A methionine lies just short of the end of the target chain, in a loop that offers both greasy side chains and backbone groups able to form hydrogen bonds. That loop and the short strand before it make up the site considered here. The target is a transferase from Eubacteriales, possibly a single domain of it, and the binder is an 88-residue minibinder.

Target sequence: MNTVEEKLKRAQKLITKNISTEEMLEVLKIIGVGMTADEIESYRLWGDYMPLGDEHPYTKSERYLHILWELIDKVPLGINCTFAIPFRQTIAKNLFKKCGEGFVAAEGCRFNYGHQIEVGDNVSWNMGCYVDSKGGVSFGDFAMLTEYVKMGL

Starting binder: RRSSVRVRGIEIIIDRDDDGNVTVTVIDSNGDTDVFEFTREEIEEEENEGTATANDLTVTIRVYQDEEDPDSVIVEITIGGTIFAFRL

Backbone model:
């Protein structure tokens, strides 16, 4: 039995569109983050301070899902692709405005307003991608978001 | 076959017809449109590039044959240093 697989399956059951504070705290324990309910409820993200933050306000559960997305790359378990890839997919399925089958996001992918993102089927985001979703963004089926730096920049 | 992305107020529509020709349409927030056409023969011979300005950003389009699947085409869109790639 792979304890990483057991942790993942438990986290996936807790991560829902309307994730509660209690469920959030349990997911944080699974990924090794020690925060109190008061600390997590007072947590604010960069998107809360941006000029358009009032146009795309987070609900409590949306903010929790954004926090989990930011935290997975800051804990040792986030290096383990067996956990982190499906963990991000589960967040996306519960946070994005639309998330098709087969979405994959690699390590370091970030966004400001996940609830304004749409992805079709078999969309992939490569390492370190940033998605600015102010005003909404949608990726058609099979879109592959990459970070390329041309040789000789 | 068709794919699309809309980001930063820019809509990009990618279409590949039955002959293997690719059309990329770039539409800015004002509706100003740039269209790029790449024939199957051009795509097979070399990497092709187009450039537009949309919403004061440089949009670069690269079209080439997928090395791992020659029946597929890759369309790369660069906006402000971010690269989107579509497989058609």
């Amino acid at each position: 039995m792979n304890t990483v697989e057991e942790k993942l399956k438990r986290a996936q059951k807790l991560i829902t569109k309307n994730i509660s504070t209690e469920e959030m705290l349990e997911v944080l324990k699974i990924i090794g983050v020690g925060m109190t309910a008061d600390e997590i409820e007072s947590y604010r993200l960069w998107g809360d301070y941006m000029p358009l933050g009032d146009e795309h306000p987070y609900t409590k559960s949306e903010r929790y899902l954004h926090i989990l997305w930011e935290l997975i790359d800051k804990v040792p378990l986030g290096i383990n692709c067996t956990f982190a890839i499906p963990f991000r997919q589960t967040i996306a399925k519960n946070l994005f405005k639309k998330c098709g089958e087969g979405f994959v996001a690699a390590e370091g992918c970030r966004f400001n307003y996940g609830h304004q993102i749409e992805v079709g089927d078999n969309v992939s985001w490569n390492m370190g991608c940033y998605v600015d979703s102010k005003g909404g963004v949608s990726f058609g089926d099979f879109a592959m978001l990459t970070e390329y730096v041309k040789m000789g920049l | 076959r068709r794919s699309s992305v809309r980001v930063r107020g820019i809509e990009i529509i990618i279409d590949r017809d039955d002959d293997g020709n690719v059309t990329v349409t770039v539409i800015d927030s004002n509706g100003d449109t740039d269209v790029f056409e790449f024939t199957r023969e051009e795509i097979e011979e070399e990497e092709n590039e187009g450039t537009a300005t949309a919403n004061d950003l440089t949009v670069t389009i690269r079209v080439y044959q997928d090395e791992e699947d020659p029946d597929s085409v890759i369309v790369e869109i660069t906006i402000g240093g971010t690269i989107f790639a579509f497989r058609l």

All structures and outcomes here are computed predictions, and none has been confirmed by experiment. Substitutions are always in the binder, and every residue mentioned with a number above 100 belongs to the target. Each trial is built on, and compared with, the best design so far. At first that is the starting design, which the prediction cannot place on the target with confidence.

## Trial 1: positions 85 and 86

In the p.Ala85Ile + p.Phe86Tyr variant, the binder's hold on the target is predicted to be weaker. The substitutions add a branched side chain and a hydroxyl to the binder's last strand. Neither design has a dependable placement, so contacts cannot explain the difference, and the starting design stays.

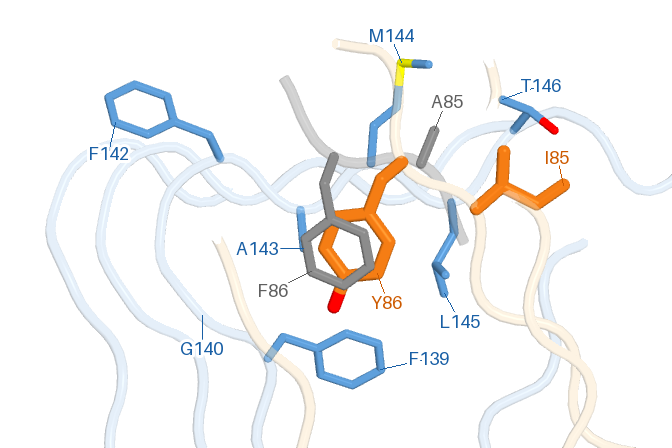
Binder p.Ala85Ile + p.Phe86Tyr near target Phe142, Ala143 and Met144, with old side chains in gray, new ones in orange and target residues in blue. Each close-up shows one of several predicted models, with close polar atoms joined by dashes; only those that persist from model to model count as bonds in the text.

## Trial 2: position 84

With p.Phe84Val, this binder is predicted to grip the target far better. It now has a well-defined placement, with Val84 of its last strand nestled against the target's Ala143, Leu145 and Met151. Valine is compact, hydrophobic and well suited to strands, and it probably fits a patch where the phenylalanine ring is too bulky. The substitution is carried forward.

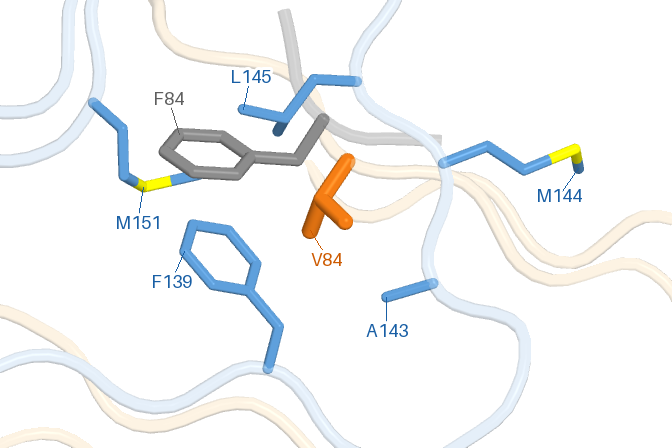
Binder p.Phe84Val beside target Ala143, Leu145 and Met151.

## Trial 3: positions 8 and 82

In silico, p.Arg8Leu + p.Thr82Ile should lower affinity for the target. Binder Arg8, in a loop, donates a hydrogen bond to the backbone of target Leu153, and Thr82, in the last strand, bonds to the backbone of Lys150. The replacements still touch this end of the target, and Ala85 gains contact with Met144, but neither new side chain can form hydrogen bonds. Either loss could be responsible, and the pair is dropped.

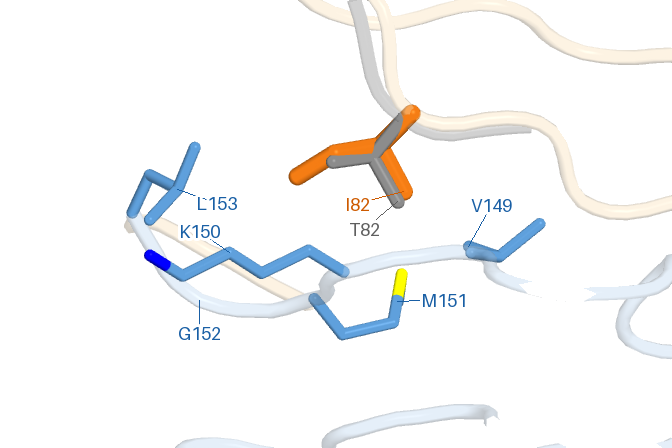
Binder p.Thr82Ile beside target Lys150 and Met151.

## Trial 4: positions 8 and 84

In the p.Arg8Glu + p.Val84Leu variant, the binder's modelled hold is far weaker. Glu8 still meets target Gly152 but loses the bond to Leu153, as expected when an acceptor replaces a donor. Leu84 keeps Leu145 and Met151 while losing Ala143, and Ala85 again picks up Met144. The cost cannot be divided between the substitutions, and neither is kept.

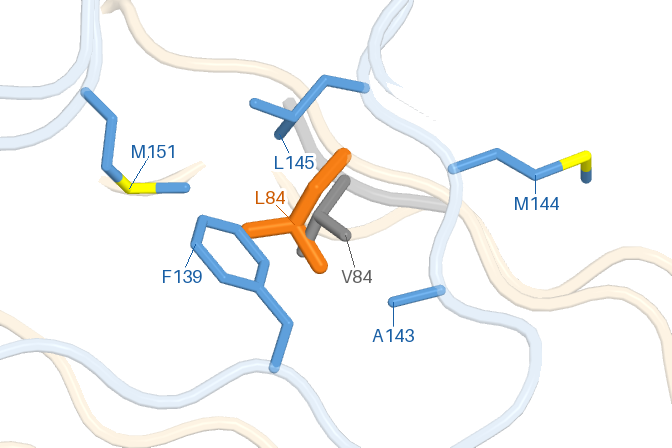
Binder p.Val84Leu near target Ala143, Leu145 and Met151.

## Trial 5: position 86

With p.Phe86Leu, the binder's predicted grip is far worse. Both side chains lie against target Ala143, but elsewhere binder Arg8 loses its bond to Leu153 and Thr82 no longer rests against Lys150. A flat ring over the small alanine may seat the last strand in a way that leucine cannot, with consequences across the interface. Phe86 stays.

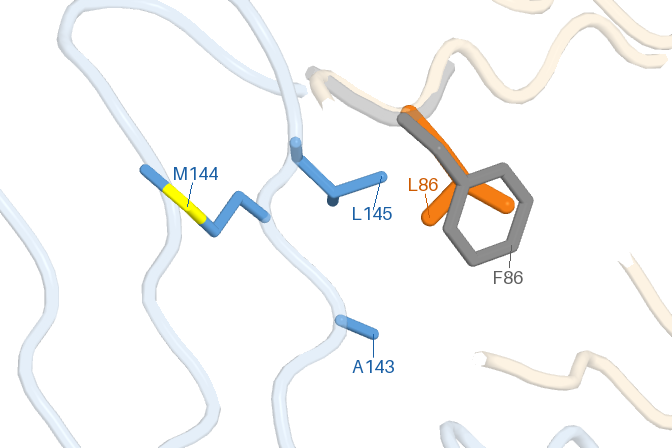
Binder p.Phe86Leu near target Ala143, Met144 and Leu145, with the old binder superimposed on the new pose.

## Trial 6: position 82

In silico, p.Thr82Lys should reduce affinity. Lysine still touches target Lys150, but it gives up threonine's hydrogen bond to that residue's backbone and the contact with Met151. Isoleucine also lacks this bond, which suggests that a short side chain with a hydroxyl suits the spot. A positive charge beside Lys150 may add a penalty. Thr82 is retained.

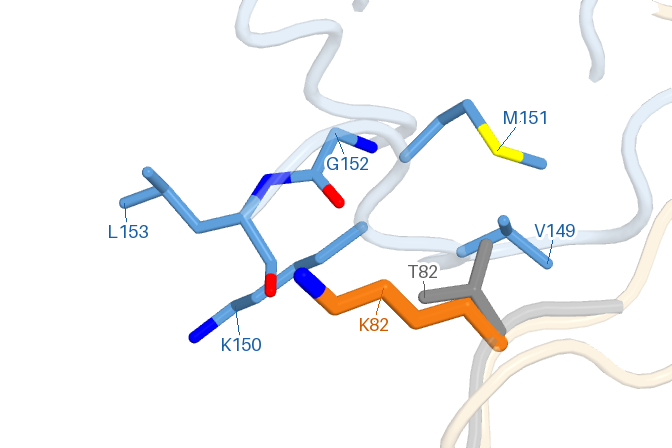
Binder p.Thr82Lys beside target Lys150 and Met151.

## Trial 7: position 85

In the p.Ala85Ser variant, the binder's hold is predicted to be stronger. Position 85 pairs its backbone with that of target Met144, as neighboring strands do in a sheet. Serine preserves this hydrogen bond and also settles against Met144. The closer fit may help, as may serine's somewhat greater tolerance for strand geometry. The substitution joins the best design so far.

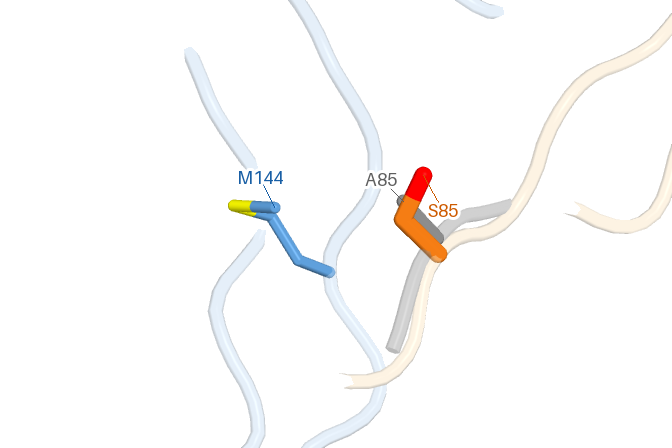
Binder p.Ala85Ser beside target Met144.

## Trial 8: positions 6 and 86

With p.Arg6Ile + p.Phe86Val, this binder is modelled as gripping far worse. Before the change, Arg6 in the binder's first strand hydrogen bonds to the backbone of target Gly136 and pairs with Ser138, while Phe86 covers Ala143. Afterward, the binder has no reliable placement. Losing the ring fits the result with Leu86, but the loss of arginine could matter as much. Both substitutions are discarded.

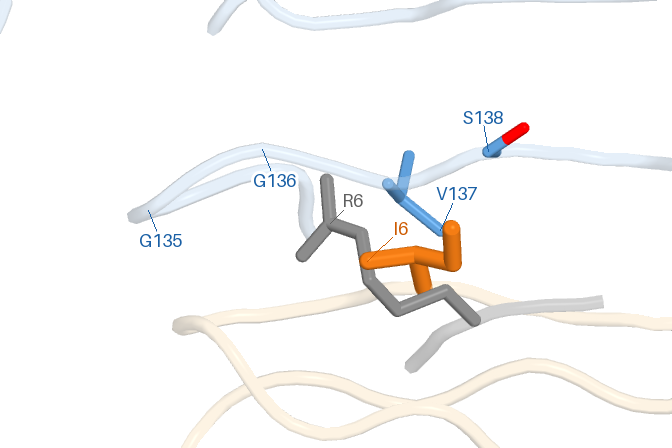
Binder p.Arg6Ile near target Gly136, Val137 and Ser138.

## Trial 9: position 85

In silico, p.Ser85Met should leave affinity about the same. Methionine keeps the backbone bond and contact with target Met144 and reaches on to Thr146, while binder Arg87 also comes against Met144. The added contacts bring no clear benefit, so the position seems to have room for a long side chain without needing one. Ser85 stays.

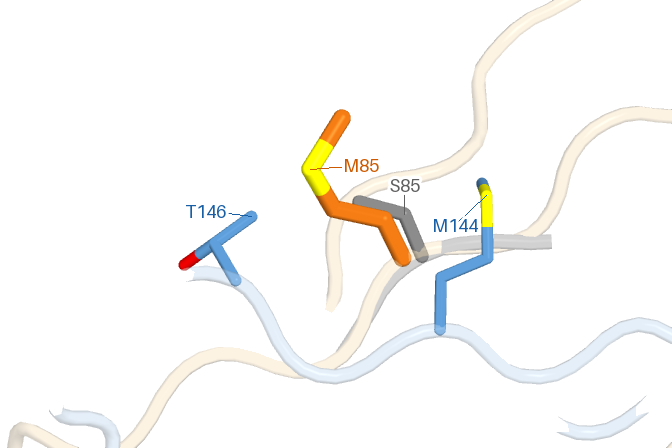
Binder p.Ser85Met beside target Met144 and Thr146.

## Trial 10: position 88

In the p.Leu88Asn variant, the binder's computed hold is far weaker. Leu88, the binder's last residue, only grazes target Phe142, yet with asparagine there the complex can no longer be placed with confidence. So slight a contact does not explain the loss. Leucine may instead help anchor the last strand to the binder's own core, and it is kept.

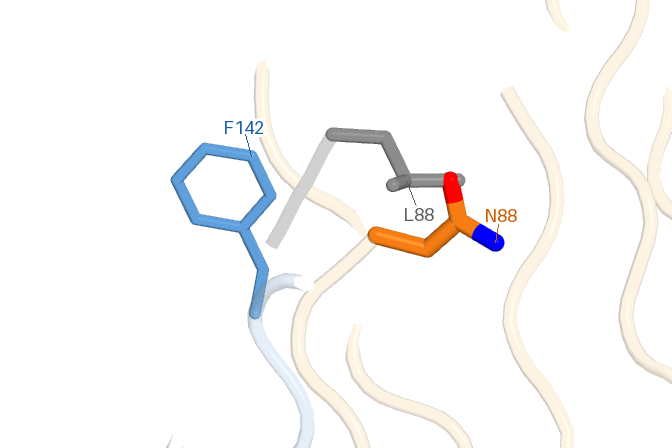
Binder p.Leu88Asn near target Phe142.

## Trial 11: position 6

With p.Arg6Met, the binder is expected to grip far worse. Its backbone at position 6 still bonds with target Ser138, but the hydrogen bond and contact with Gly136 disappear, and binder Val84 slips off Ala143. Methionine has much of arginine's reach without its charged, hydrogen-donating tip. That tip therefore seems important, which also fits the outcome with isoleucine. Arg6 remains.

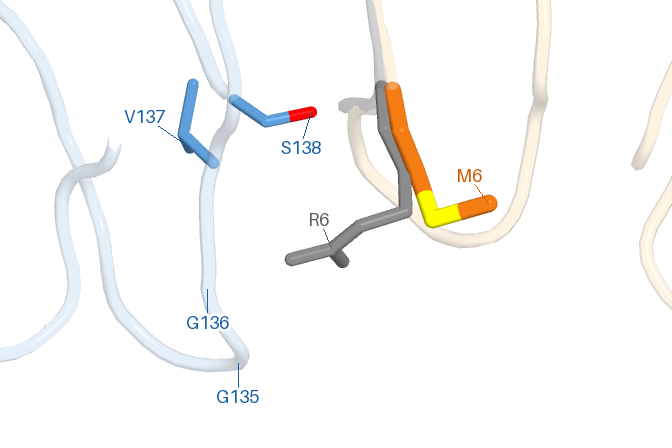
Binder p.Arg6Met near target Gly136 and Ser138.

## Trial 12: position 5

In silico, p.Val5Leu should raise affinity. Val5, in the binder's first strand, only brushes target Ser138, Phe139 and Met151, whereas the longer leucine makes firm contact with Phe139 and Met151. It probably fills a hydrophobic gap that valine leaves open. Elsewhere, binder Arg87 gains contact with Met144 and Val84 loses Ala143. The substitution is carried forward.

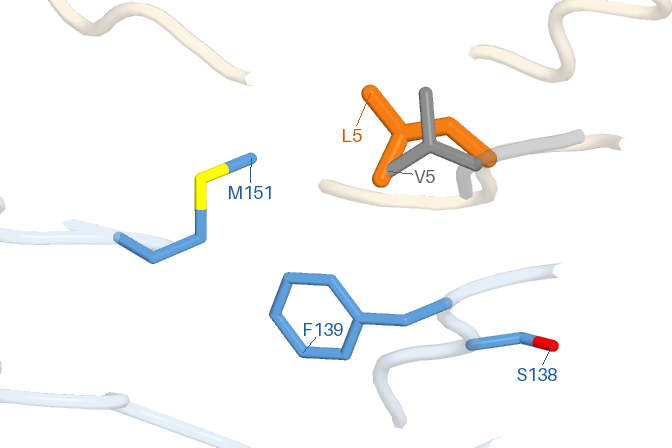
Binder p.Val5Leu beside target Ser138, Phe139 and Met151.

## Trial 13: positions 8 and 83

In the p.Arg8Leu + p.Ile83Pro variant, the binder's predicted hold is stronger. Pro83 sits against target Val149, which Ile83 only skims, and its rigid ring may steady this part of the last strand. Leu8 keeps Gly152 but gives up both the contact and the hydrogen bond with Leu153, and binder Leu5 loses Met151.

Neither substitution is tested alone, so the gain belongs to the pair, and both are kept. The bond from Arg8 is evidently dispensable in this setting, so its loss need not explain the earlier results at position 8.

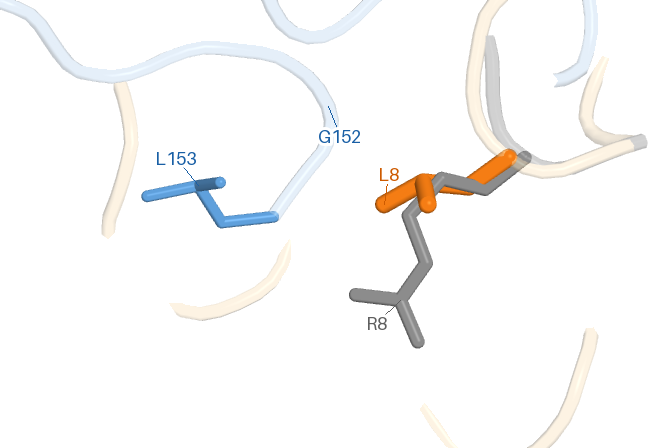
Binder p.Arg8Leu beside target Gly152 and Leu153.

## Trial 14: positions 84 and 87

With p.Val84Ile + p.Arg87Thr, the binder's modelled grip is worse. Ile84 adds target Phe139 and Ala143 to valine's contacts with Leu145 and Met151. Thr87, further along the strand, remains faintly in touch with Phe142 but loses arginine's slight contact with Met144. Isoleucine may crowd the patch, or removing arginine may be the costly change. Touching more residues does not guarantee a better design, and the pair is set aside.

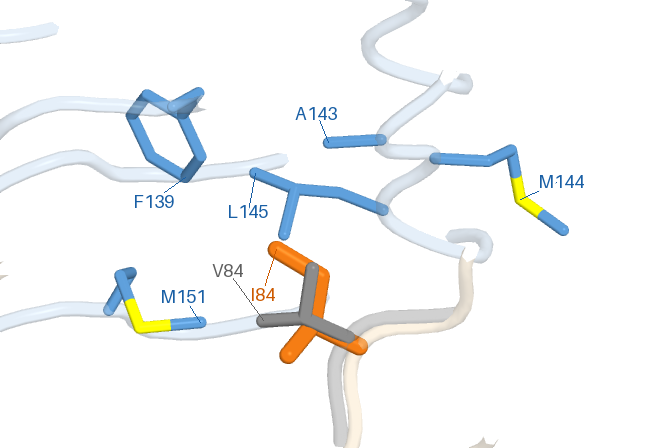
Binder p.Val84Ile among target Phe139, Ala143, Leu145 and Met151.

## Trial 15: positions 85 and 86

In silico, p.Ser85Leu + p.Phe86Leu should lower affinity. Leu85 keeps the backbone bond to target Met144 and adds contact with it, and Leu86 still meets Ala143, so the contacts show no obvious defect. The missing ring is the likelier cause, since p.Phe86Leu is unfavorable alone and position 85 tolerates methionine. Neither substitution is adopted.

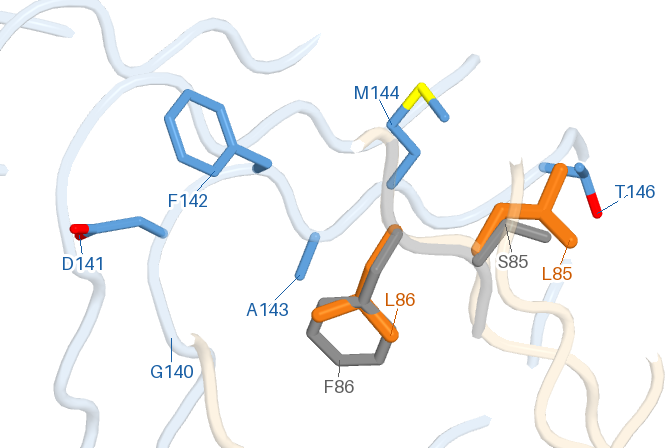
Binder p.Ser85Leu + p.Phe86Leu beside target Ala143 and Met144.

## Trial 16: positions 1 and 7

In the p.Arg1Tyr + p.Val7Ala variant, the binder's hold is computed to be weaker. Both positions lie in its first strand. Arg1 rests against target Phe142, while tyrosine finds no lasting partner. Val7 presses against Val137 and Met151, which the shorter alanine scarcely reaches. Either loss could account for the result, and both original residues stay.

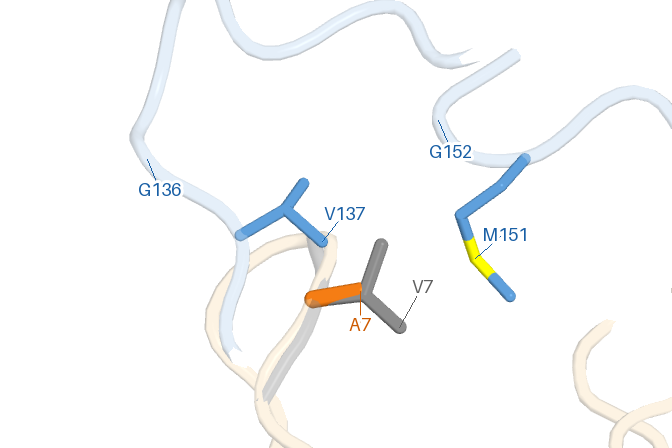
Binder p.Val7Ala near target Val137 and Met151.

## Trial 17: position 86

With p.Phe86Tyr, this binder is predicted to grip the target about the same. Tyrosine covers target Ala143 as phenylalanine does, and its hydroxyl makes no new hydrogen bond to the target. Set beside the leucine result, this suggests that the aromatic ring is what counts. With no clear gain, Phe86 stays.

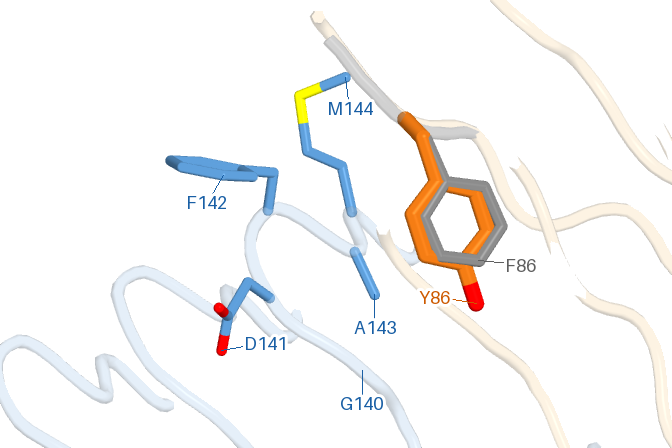
Binder p.Phe86Tyr near target Phe142, Ala143 and Met144.

## What the predictions favor

The best design overall comes from trial 13 and carries p.Val5Leu + p.Arg8Leu + p.Ile83Pro + p.Phe84Val + p.Ala85Ser. It has a confidently modelled interface and is predicted to bind far better than the starting design.

Final binder: RRSSLRVLGIEIIIDRDDDGNVTVTVIDSNGDTDVFEFTREEIEEEENEGTATANDLTVTIRVYQDEEDPDSVIVEITIGGTPVSFRL

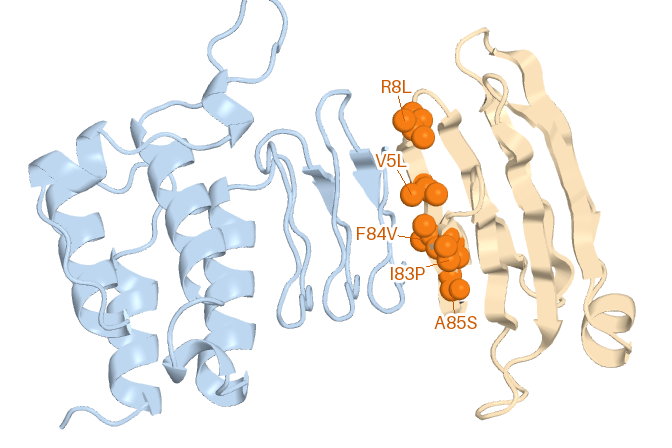
The final complex, with the target in pale blue, the binder in pale orange and the side chains that differ from the start as orange spheres.

The predictions favor a binder that meets this site with its first and last strands. In the first, Ser4 and Arg6 pair backbones with target Gly140 and Ser138, and Ser3 bonds to the backbone of Asp141. In the last, Ser85 pairs with Met144.

Hydrophobic side chains of well-matched size fill in between. Binder position 84 favors valine over phenylalanine against target Leu145 and Met151, and neither pair containing leucine or isoleucine there improves on it. Position 5 favors leucine against Phe139, and position 86 an aromatic ring over Ala143. Val7 covers Val137 and Met151, and Arg1 lies against Phe142. Pro83 at Val149 and Leu8 at Gly152 are supported only as a pair.

Polar side chains are favored at binder position 6, where arginine forms a salt bridge with target Glu118 in the final model, and at position 82, where threonine bonds to the backbone of Lys150. Position 85 accepts serine or methionine about equally. The predictions argue against removing the polar groups at 6 and 82, trading the ring at 86 for an aliphatic side chain, or replacing Leu88 with a polar residue such as asparagine, however little it touches the target.